# Side-chain swaps in a minibinder against a tRNA-specific adenosine deaminase

The target was the tRNA-specific adenosine deaminase of Parcubacteria group bacterium ADurb.Bin216.

Target sequence: MSKDLWFYSIALAVSKQSKCLSRQIGAILVRDDSVIAQGYNGPARGIPHCDTRHIIDPHLYNTNMVFSGVRCPRHDLGFNSGEGLHLCIAAHAERNCIANAARNGVCTLNTTMYLTCEVPCKDCLSEIINAGITELVVTSKDGYDSMGEFILSHSDLVVRVYGDKL

Starting binder sequence: GHRLSLSELRREIRKAFKQENYKRWFQLVKMVVKKAREEGYTKEMESILKMAKNQHKEAYEKYKKKGKERRFMRSLR

This is the structural model for those sequences.
Amino acid sequence: MSKDLWFYSIALAVSKQSKCLSRQIGAILVRDDSVIAQGYNGPARGIPHCDTRHIIDPHLYNTNMVFSGVRCPRHDLGFNSGEGLHLCIAAHAERNCIANAARNGVCTLNTTMYLTCEVPCKDCLSEIINAGITELVVTSKDGYDSMGEFILSHSDLVVRVYGDKL
Amino acid sequence: GHRLSLSELRREIRKAFKQENYKRWFQLVKMVVKKAREEGYTKEMESILKMAKNQHKEAYEKYKKKGKERRFMRSLR
């Protein structure tokens, strides 16, 4: 198994802990071939996850709870994909990974982050760069976020796609 | 770990709610949700979760009238 495929499989396992109803994303930090931090997308510690939010969030009391059709709360309130993001309480896997490193006293300088998704949004890219992460491995370089492209053009952060077929 | 059946989970959810043991109530609700995620959603699971939603709404409205909704929401923790 190649190194890229190996670390992808670990990040994918991390993503399986996400209870997000839209996407399950995992992130790991690696230094010297060792995983030193991990994170998946989800709300802050102690905050209920979206898989139970339909039951306990007053904003959602009047939504239909047909679980075969249960989707992200944004969709159940009538927002299209990418809309109503102010209702999302989940932190991104990238940011949770960095925060987990910080709370455990783990240095993030000169590390590689492996993601189970495409290039992150501008906010996550800024945090990755500020953490001193030097390499970011993603599933695709689709740069749909134009401000992310601007940030990357001025950074030494190496962004590459996994070298193996996933 | 001992697994509870869905009928046992329904009964225990009702019991915990009547006892105002909201931490236990939420733990049991999460077990139903976990089972649904692993096995697929069934009509029985949906029925239990709709019951739980109505229970939470009832309690939330009761505590909101007393200005205690934040305390109620924290009681799930």

All structures were modeled rather than measured, so every effect on binding is a prediction.

## 1. R37M+E46Q+K53R+Y60K

The predicted result of R37M+E46Q+K53R+Y60K was a large setback, and the parent sequence was kept. No reliable complex emerged. In the parent, binder R37 formed a salt bridge with target D51, which methionine cannot make. Binder K53 hydrogen-bonded to the target backbone at L60, Y61 and T63, a site that arginine's broader tip may have fitted poorly. Binder Y60 also gave up a ring that had rested on target P58 and Y61.

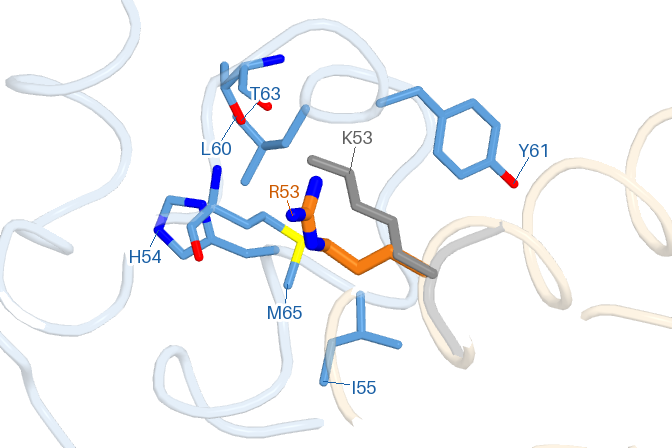
K53R, overlaid on the parent's pose, with target H54, I55, L60, Y61, T63 and M65 (old side chain gray, new orange, target residues blue). Here and below, any dashes link polar atoms that lie close in one sampled model; some don't hold up in repeat predictions, and the text doesn't count them.

## 2. F26L+K34E+K50E

For the F26L+K34E+K50E variant, predicted binding showed a gain, and it became the parent sequence. In binder helix 2, the smaller L26 kept target I56 but released P48 and T52. In helix 3, E50 settled against target M65, which lysine had only grazed. Binder position 34 had no stable contact either way. Several other packing contacts disappeared, so the contacts did not readily explain the gain.

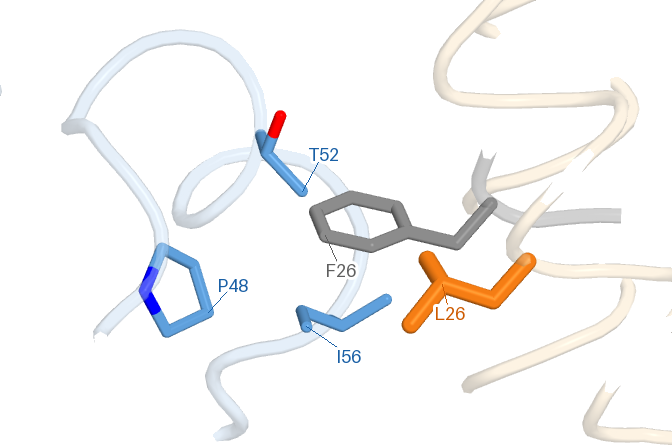
F26L with target P48, T52 and I56.

## 3. V29I+K43I+E50N

Taken as a set, V29I+K43I+E50N appeared to disfavor predicted binding strongly and was discarded. The complex could not be modeled with confidence. Binder V29 had packed against target I55, where an extra carbon may have caused crowding. The swap at binder 50 shortened a side chain that had reached target M65, while binder K43 had only brushed target F67.

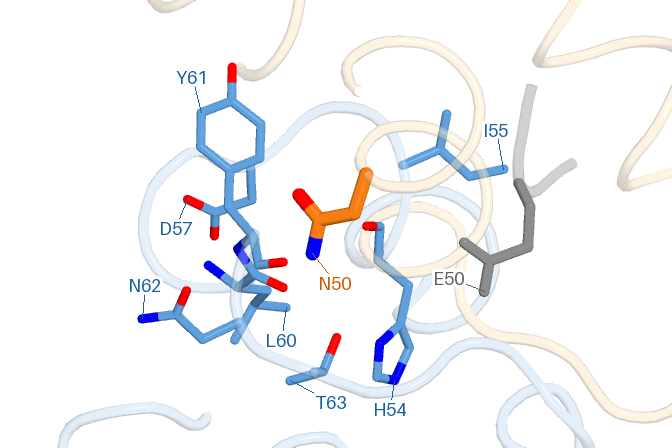
E50N, overlaid on the parent's pose, with target residues including H54, I55, Y61 and T63.

## 4. V29I+K57D

In summary, V29I+K57D was a large predicted setback and was not retained. Again no dependable pose was found. Binder K57 had lain against target Y61, and aspartate lacks lysine's long aliphatic stem for covering a ring. The recurrence of V29I cast suspicion on that swap, although it was never tested alone.

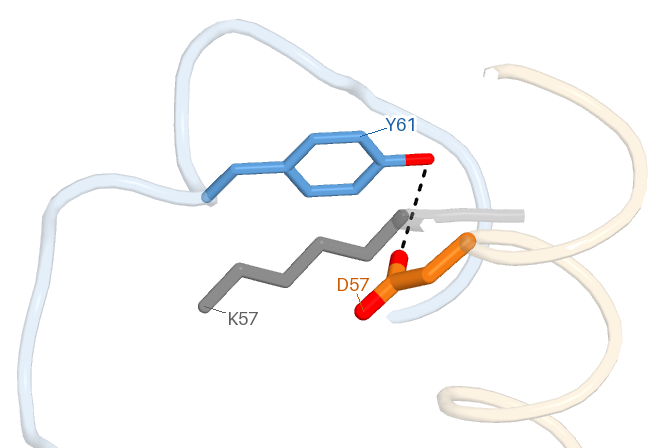
K57D with target Y61.

## 5. V33I+E46T

Modeled binding of the V33I+E46T variant showed a gain over the parent sequence, which it replaced. In helix 2, binder V33 had touched only target D51, whereas I33 also reached T52 and I55, plausibly filling spare room. Binder T46 lost the glutamate's packing and backbone hydrogen bond at target F67 and only skimmed M65 and V66. That hydrogen bond was apparently dispensable.

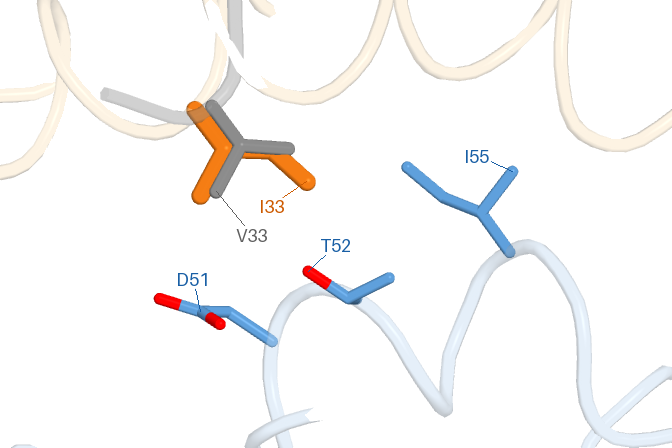
V33I with target D51, T52 and I55.

## 6. R37N+E50D+H56L

Together, R37N+E50D+H56L appeared strongly unfavorable for predicted binding, and the parent sequence stood. Binder N37 hydrogen-bonded to target D51 in place of the salt bridge, and binder D50 lost its light touch on target M65. Binder L56 packed on target I56 and P58 but lacked the histidine's hydrogen bond to Y61. Weakened polar anchoring probably outweighed the new packing.

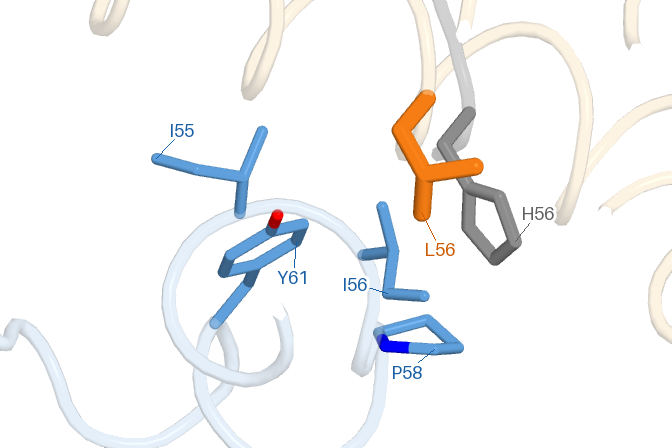
H56L with target I55, I56, P58 and Y61.

## 7. K30R+T46E+L49H

The prediction for K30R+T46E+L49H was a large setback, so it was dropped. Binder L49 had covered the hydrophobic target pair I55 and M65, while the more polar H49 met I55 and F67 instead. Binder E46 found no stable partner, and R30 made only glancing contacts. The pose shifted and binder V29 and I33 both left target I55, suggesting a disturbed hydrophobic center.

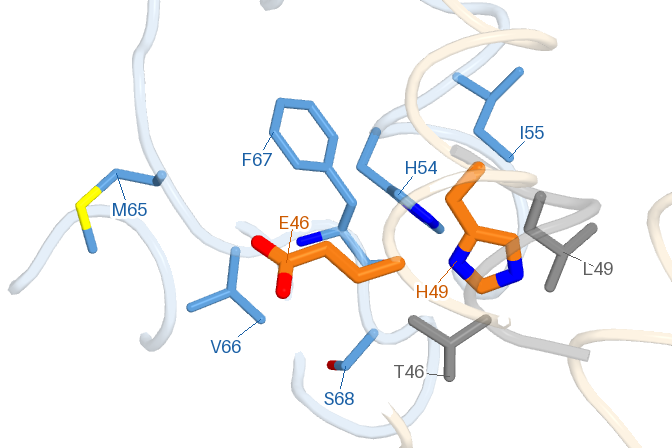
L49H and T46E with target residues including I55, M65, V66 and F67.

## 8. H56M+K57M

Predicted binding of the H56M+K57M variant showed a loss relative to the parent sequence, which was retained. Binder M56 packed on target I56 and Y61 but gave up the hydrogen bond to Y61. Binder M57 touched that ring as lysine had, and binder K53 lost contact with target M65. Flexible nonpolar chains seemed an incomplete substitute for the original ring and amine.

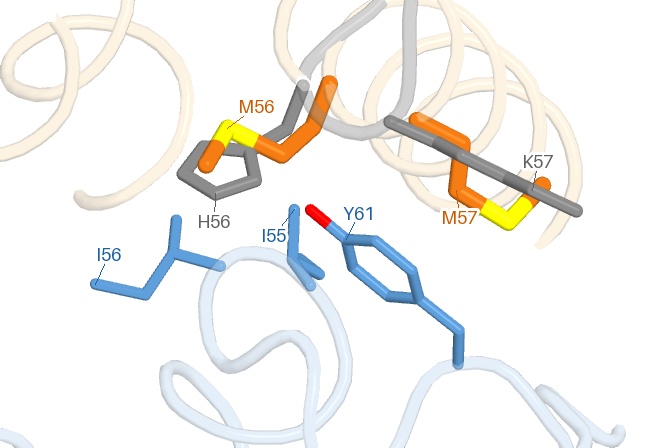
H56M and K57M with target I55, I56 and Y61.

## 9. K43L+Y60E

As a pair, K43L+Y60E appeared to disfavor predicted binding sharply and was set aside. No convincing pose was obtained. Binder K43 had lacked a stable target contact, whereas binder Y60 had packed on target P58 and Y61. Replacing that aromatic face with a carboxylate was the likelier cause, since proline packs well against rings.

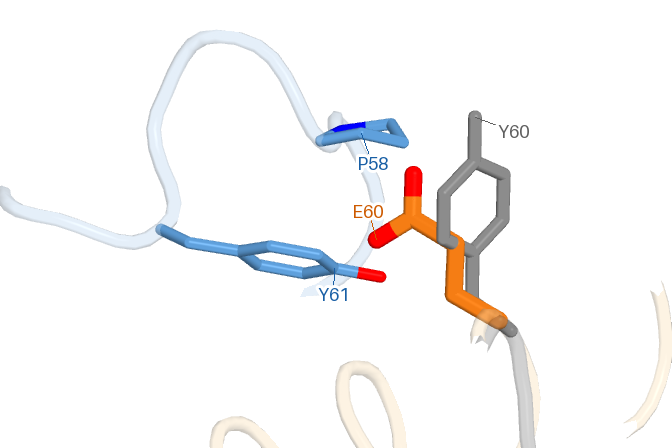
Y60E, overlaid on the parent's pose, with target P58 and Y61.

## 10. W25I+K53I+H56W

Overall, W25I+K53I+H56W was a large predicted setback, leaving the parent sequence unchanged. The binding mode became uncertain. Isoleucine at binder 53 could not donate lysine's hydrogen bonds to the target backbone at H54, L60 and T63. Binder W25 had covered target I55 and I56 and was made smaller, while tryptophan at binder 56 may have been too bulky.

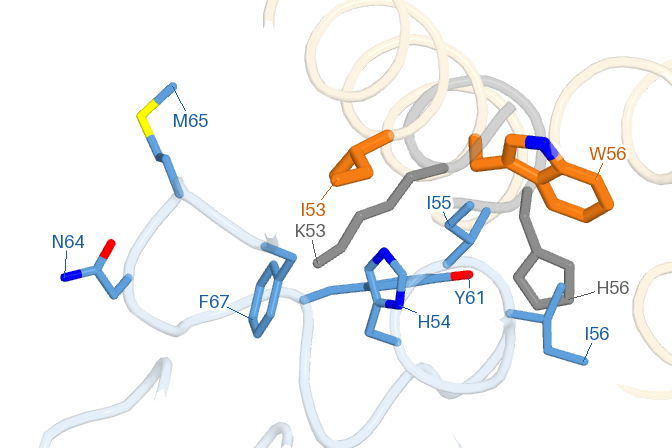
K53I and H56W with target residues including H54, I55, I56 and Y61.

## 11. I33A+A52L

For the I33A+A52L variant, modeled binding showed a large loss, and neither swap was kept. Binder A33 retained target D51 but no longer reached T52 or I55. Binder L52 packed on target I55, which alanine had scarcely touched, yet binder L49 lost I55 and binder K53 lost its hydrogen bond to target H54. Moving bulk from helix 2 to helix 3 may have displaced these neighbors.

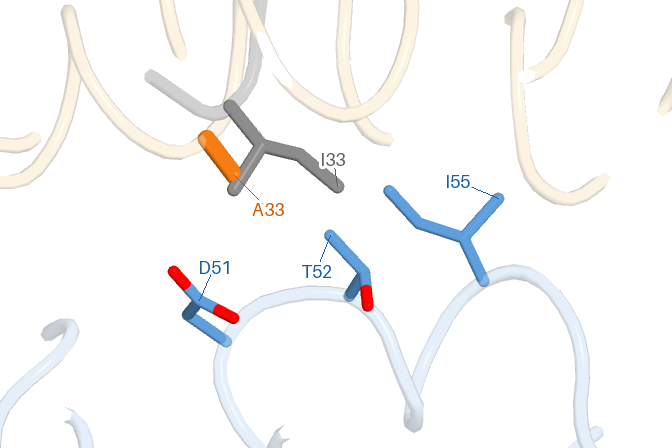
I33A with target D51, T52 and I55.

## 12. R37M+Y41F+E50P+K57N

In combination, R37M+Y41F+E50P+K57N appeared highly unfavorable for predicted binding and was not adopted. No trustworthy complex resulted. The swaps removed the charge that paired binder R37 with target D51, took the hydroxyl from binder loop residue Y41 near target V70, and shortened binder K57 beside target Y61. Proline could also have distorted helix 3, so the cause remained unresolved.

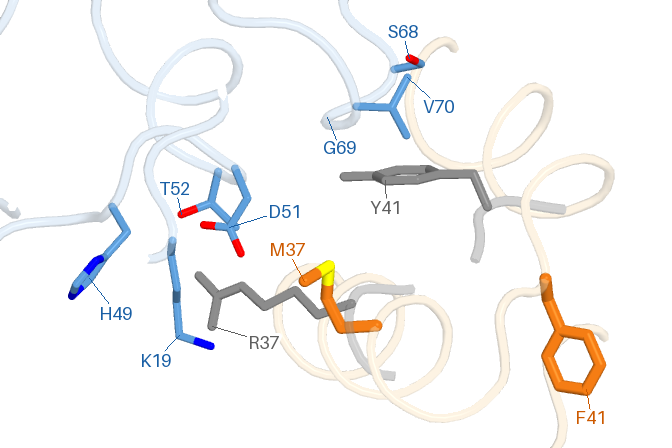
R37M and Y41F with target residues including K19, D51 and V70.

## 13. R37Y+T42L+A52W+K53W

The computed outcome of R37Y+T42L+A52W+K53W was a large setback, and the parent sequence remained. This variant also lacked a credible pose. It removed both the binder's salt bridge to target D51 and the lysine that bound the target backbone. Adjacent tryptophans near target I55 probably added crowding, whereas binder T42 had no stable contact to lose.

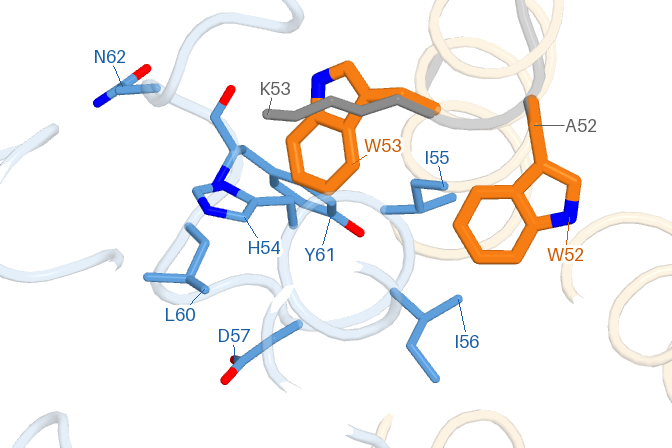
K53W and A52W, overlaid on the parent's pose, with target residues including H54, I55, L60 and Y61.

## 14. L26P+K53Y+K57R

Predicted binding of the L26P+K53Y+K57R variant fell far below that of the parent sequence, which was kept. Binder Y53 packed on target I55, Y61 and F67 but made none of lysine's hydrogen bonds, and binder R57 still touched Y61. Binder P26 made no stable contact and may have bent helix 2, since binder W25 lost target I56 while V29 and I33 lost target I55.

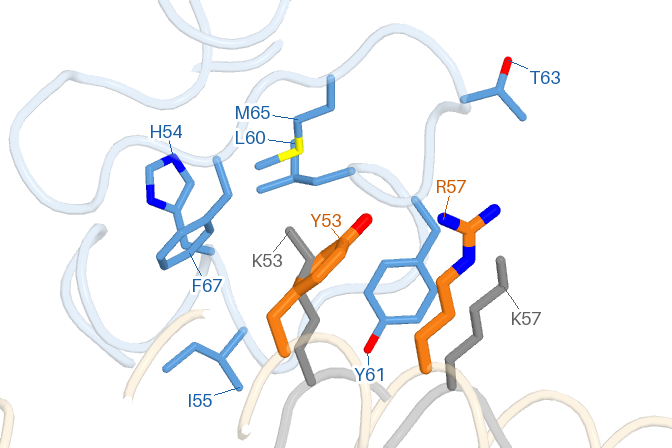
K53Y and K57R with target residues including I55, Y61, T63 and F67.

## 15. Q19N+E44R+S47T+H56F

Taken together, Q19N+E44R+S47T+H56F appeared to favor predicted binding, and the variant became the parent sequence. Binder F56 traded the histidine's hydrogen bond for broader packing across target I55, I56, P58 and Y61. Binder K57 gained a hydrogen bond to the backbone of target Y61, and binder E61 also bonded to that residue. Binder N19 and R44 had no stable contacts, and T47 only grazed target V66. The phenyl ring's fit was therefore the likeliest explanation, though it was not isolated.

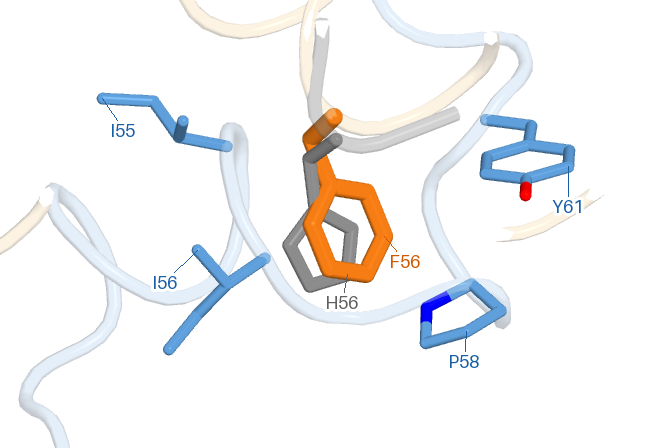
H56F with target I55, I56, P58 and Y61.

## 16. T46V+Y60L

In summary, T46V+Y60L was a large predicted setback and was discarded. Binder T46 had packed on target M65 and V66, whereas V46 met F67, as did binder Y41 and L49. Binder Y41 lost its hydrogen bond to target D51, and L49 left target M65. Binder L60 still touched target P58. The two modest swaps seemed to draw the binder toward F67 at the expense of better contacts.

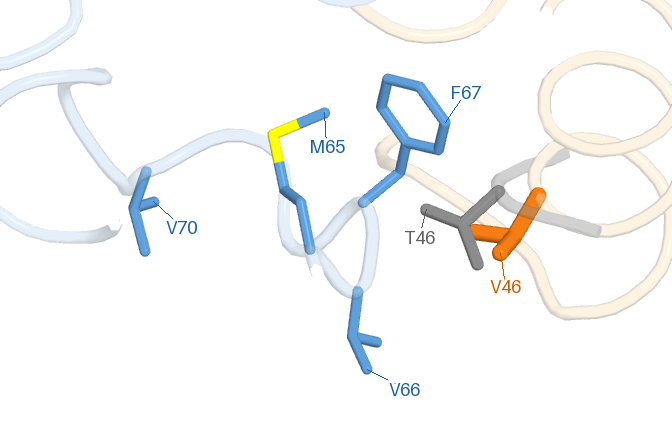
T46V with target M65, V66, F67 and V70.

## 17. H2R+L26Y

Modeled binding of the H2R+L26Y variant was roughly at parity with the parent sequence, which was retained. Binder position 2 had no stable target contact before or after. Binder Y26 added target T52 to its packing on I56, and binder I33 regained target I55. The extra contacts brought no clear benefit, suggesting that position 26 tolerated a ring without needing one.

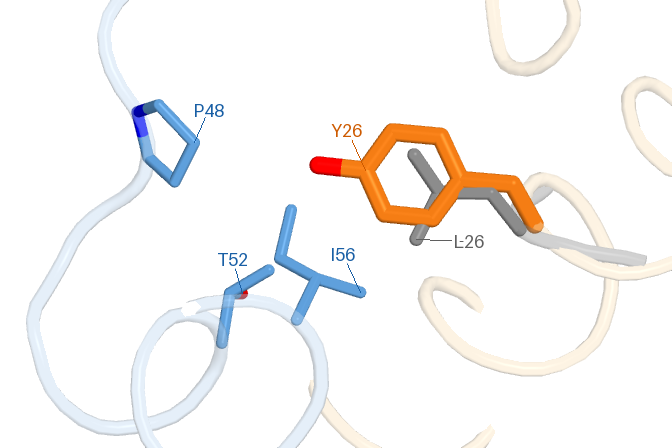
L26Y with target P48, T52 and I56.

## 18. A52I+F56M+K57M

As a group, A52I+F56M+K57M appeared to disfavor predicted binding strongly and was not kept. No reliable pose was found. The swaps removed the binder ring spanning target I55, I56, P58 and Y61, along with the lysine that hydrogen-bonded to the Y61 backbone. Isoleucine at binder 52 may also have crowded target I55, consistent with the other enlargements there.

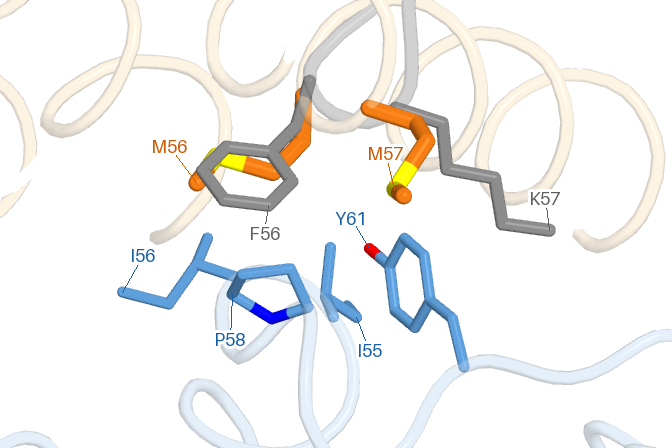
F56M and K57M with target I55, I56, P58 and Y61.

## Final design and target preferences

The best design was variant 15, which carried Q19N+F26L+V33I+K34E+E44R+E46T+S47T+K50E+H56F. Its interface was modeled with confidence, and its predicted binding was far better than that of the starting binder.

Final binder sequence: GHRLSLSELRREIRKAFKNENYKRWLQLVKMVIEKAREEGYTKRMTTILEMAKNQFKEAYEKYKKKGKERRFMRSLR

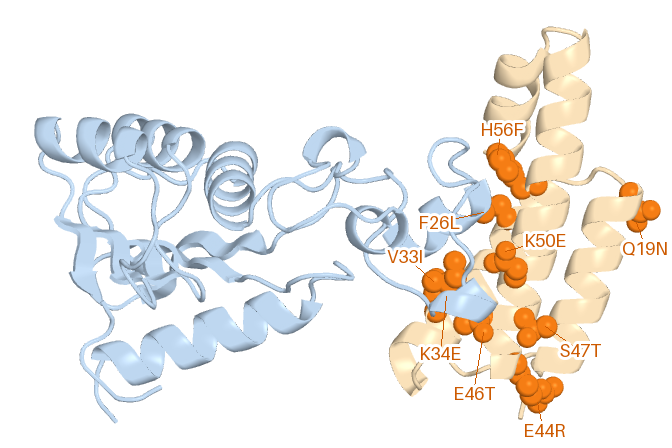
The final complex, with the target pale blue, the binder pale orange and side chains that differ from the start as orange spheres.

The predictions favored closely fitted hydrophobic cover for target I55, I56, P58 and Y61, supplied by binder W25, L26, V29, L49, F56 and Y60. Tyrosine was tolerated at binder 26, while phenylalanine was the preferred residue tried at 56. Binder I33 suited target D51 and T52, and binder T46 and E50 suited the stretch around target M65 and V66.

They also favored specific polar anchors: binder K53 for the target backbone at H54, L60 and T63, binder R37 and Y41 for target D51, and binder K57 and E61 for target Y61. Every variant that replaced R37, K53, K57 or Y60 fared worse. The predictions further argued against enlarging binder V29 or A52, placing proline in the contact helices, and trading established contacts for target F67. Because the swaps were always made in groups, these preferences for single positions remained inferences.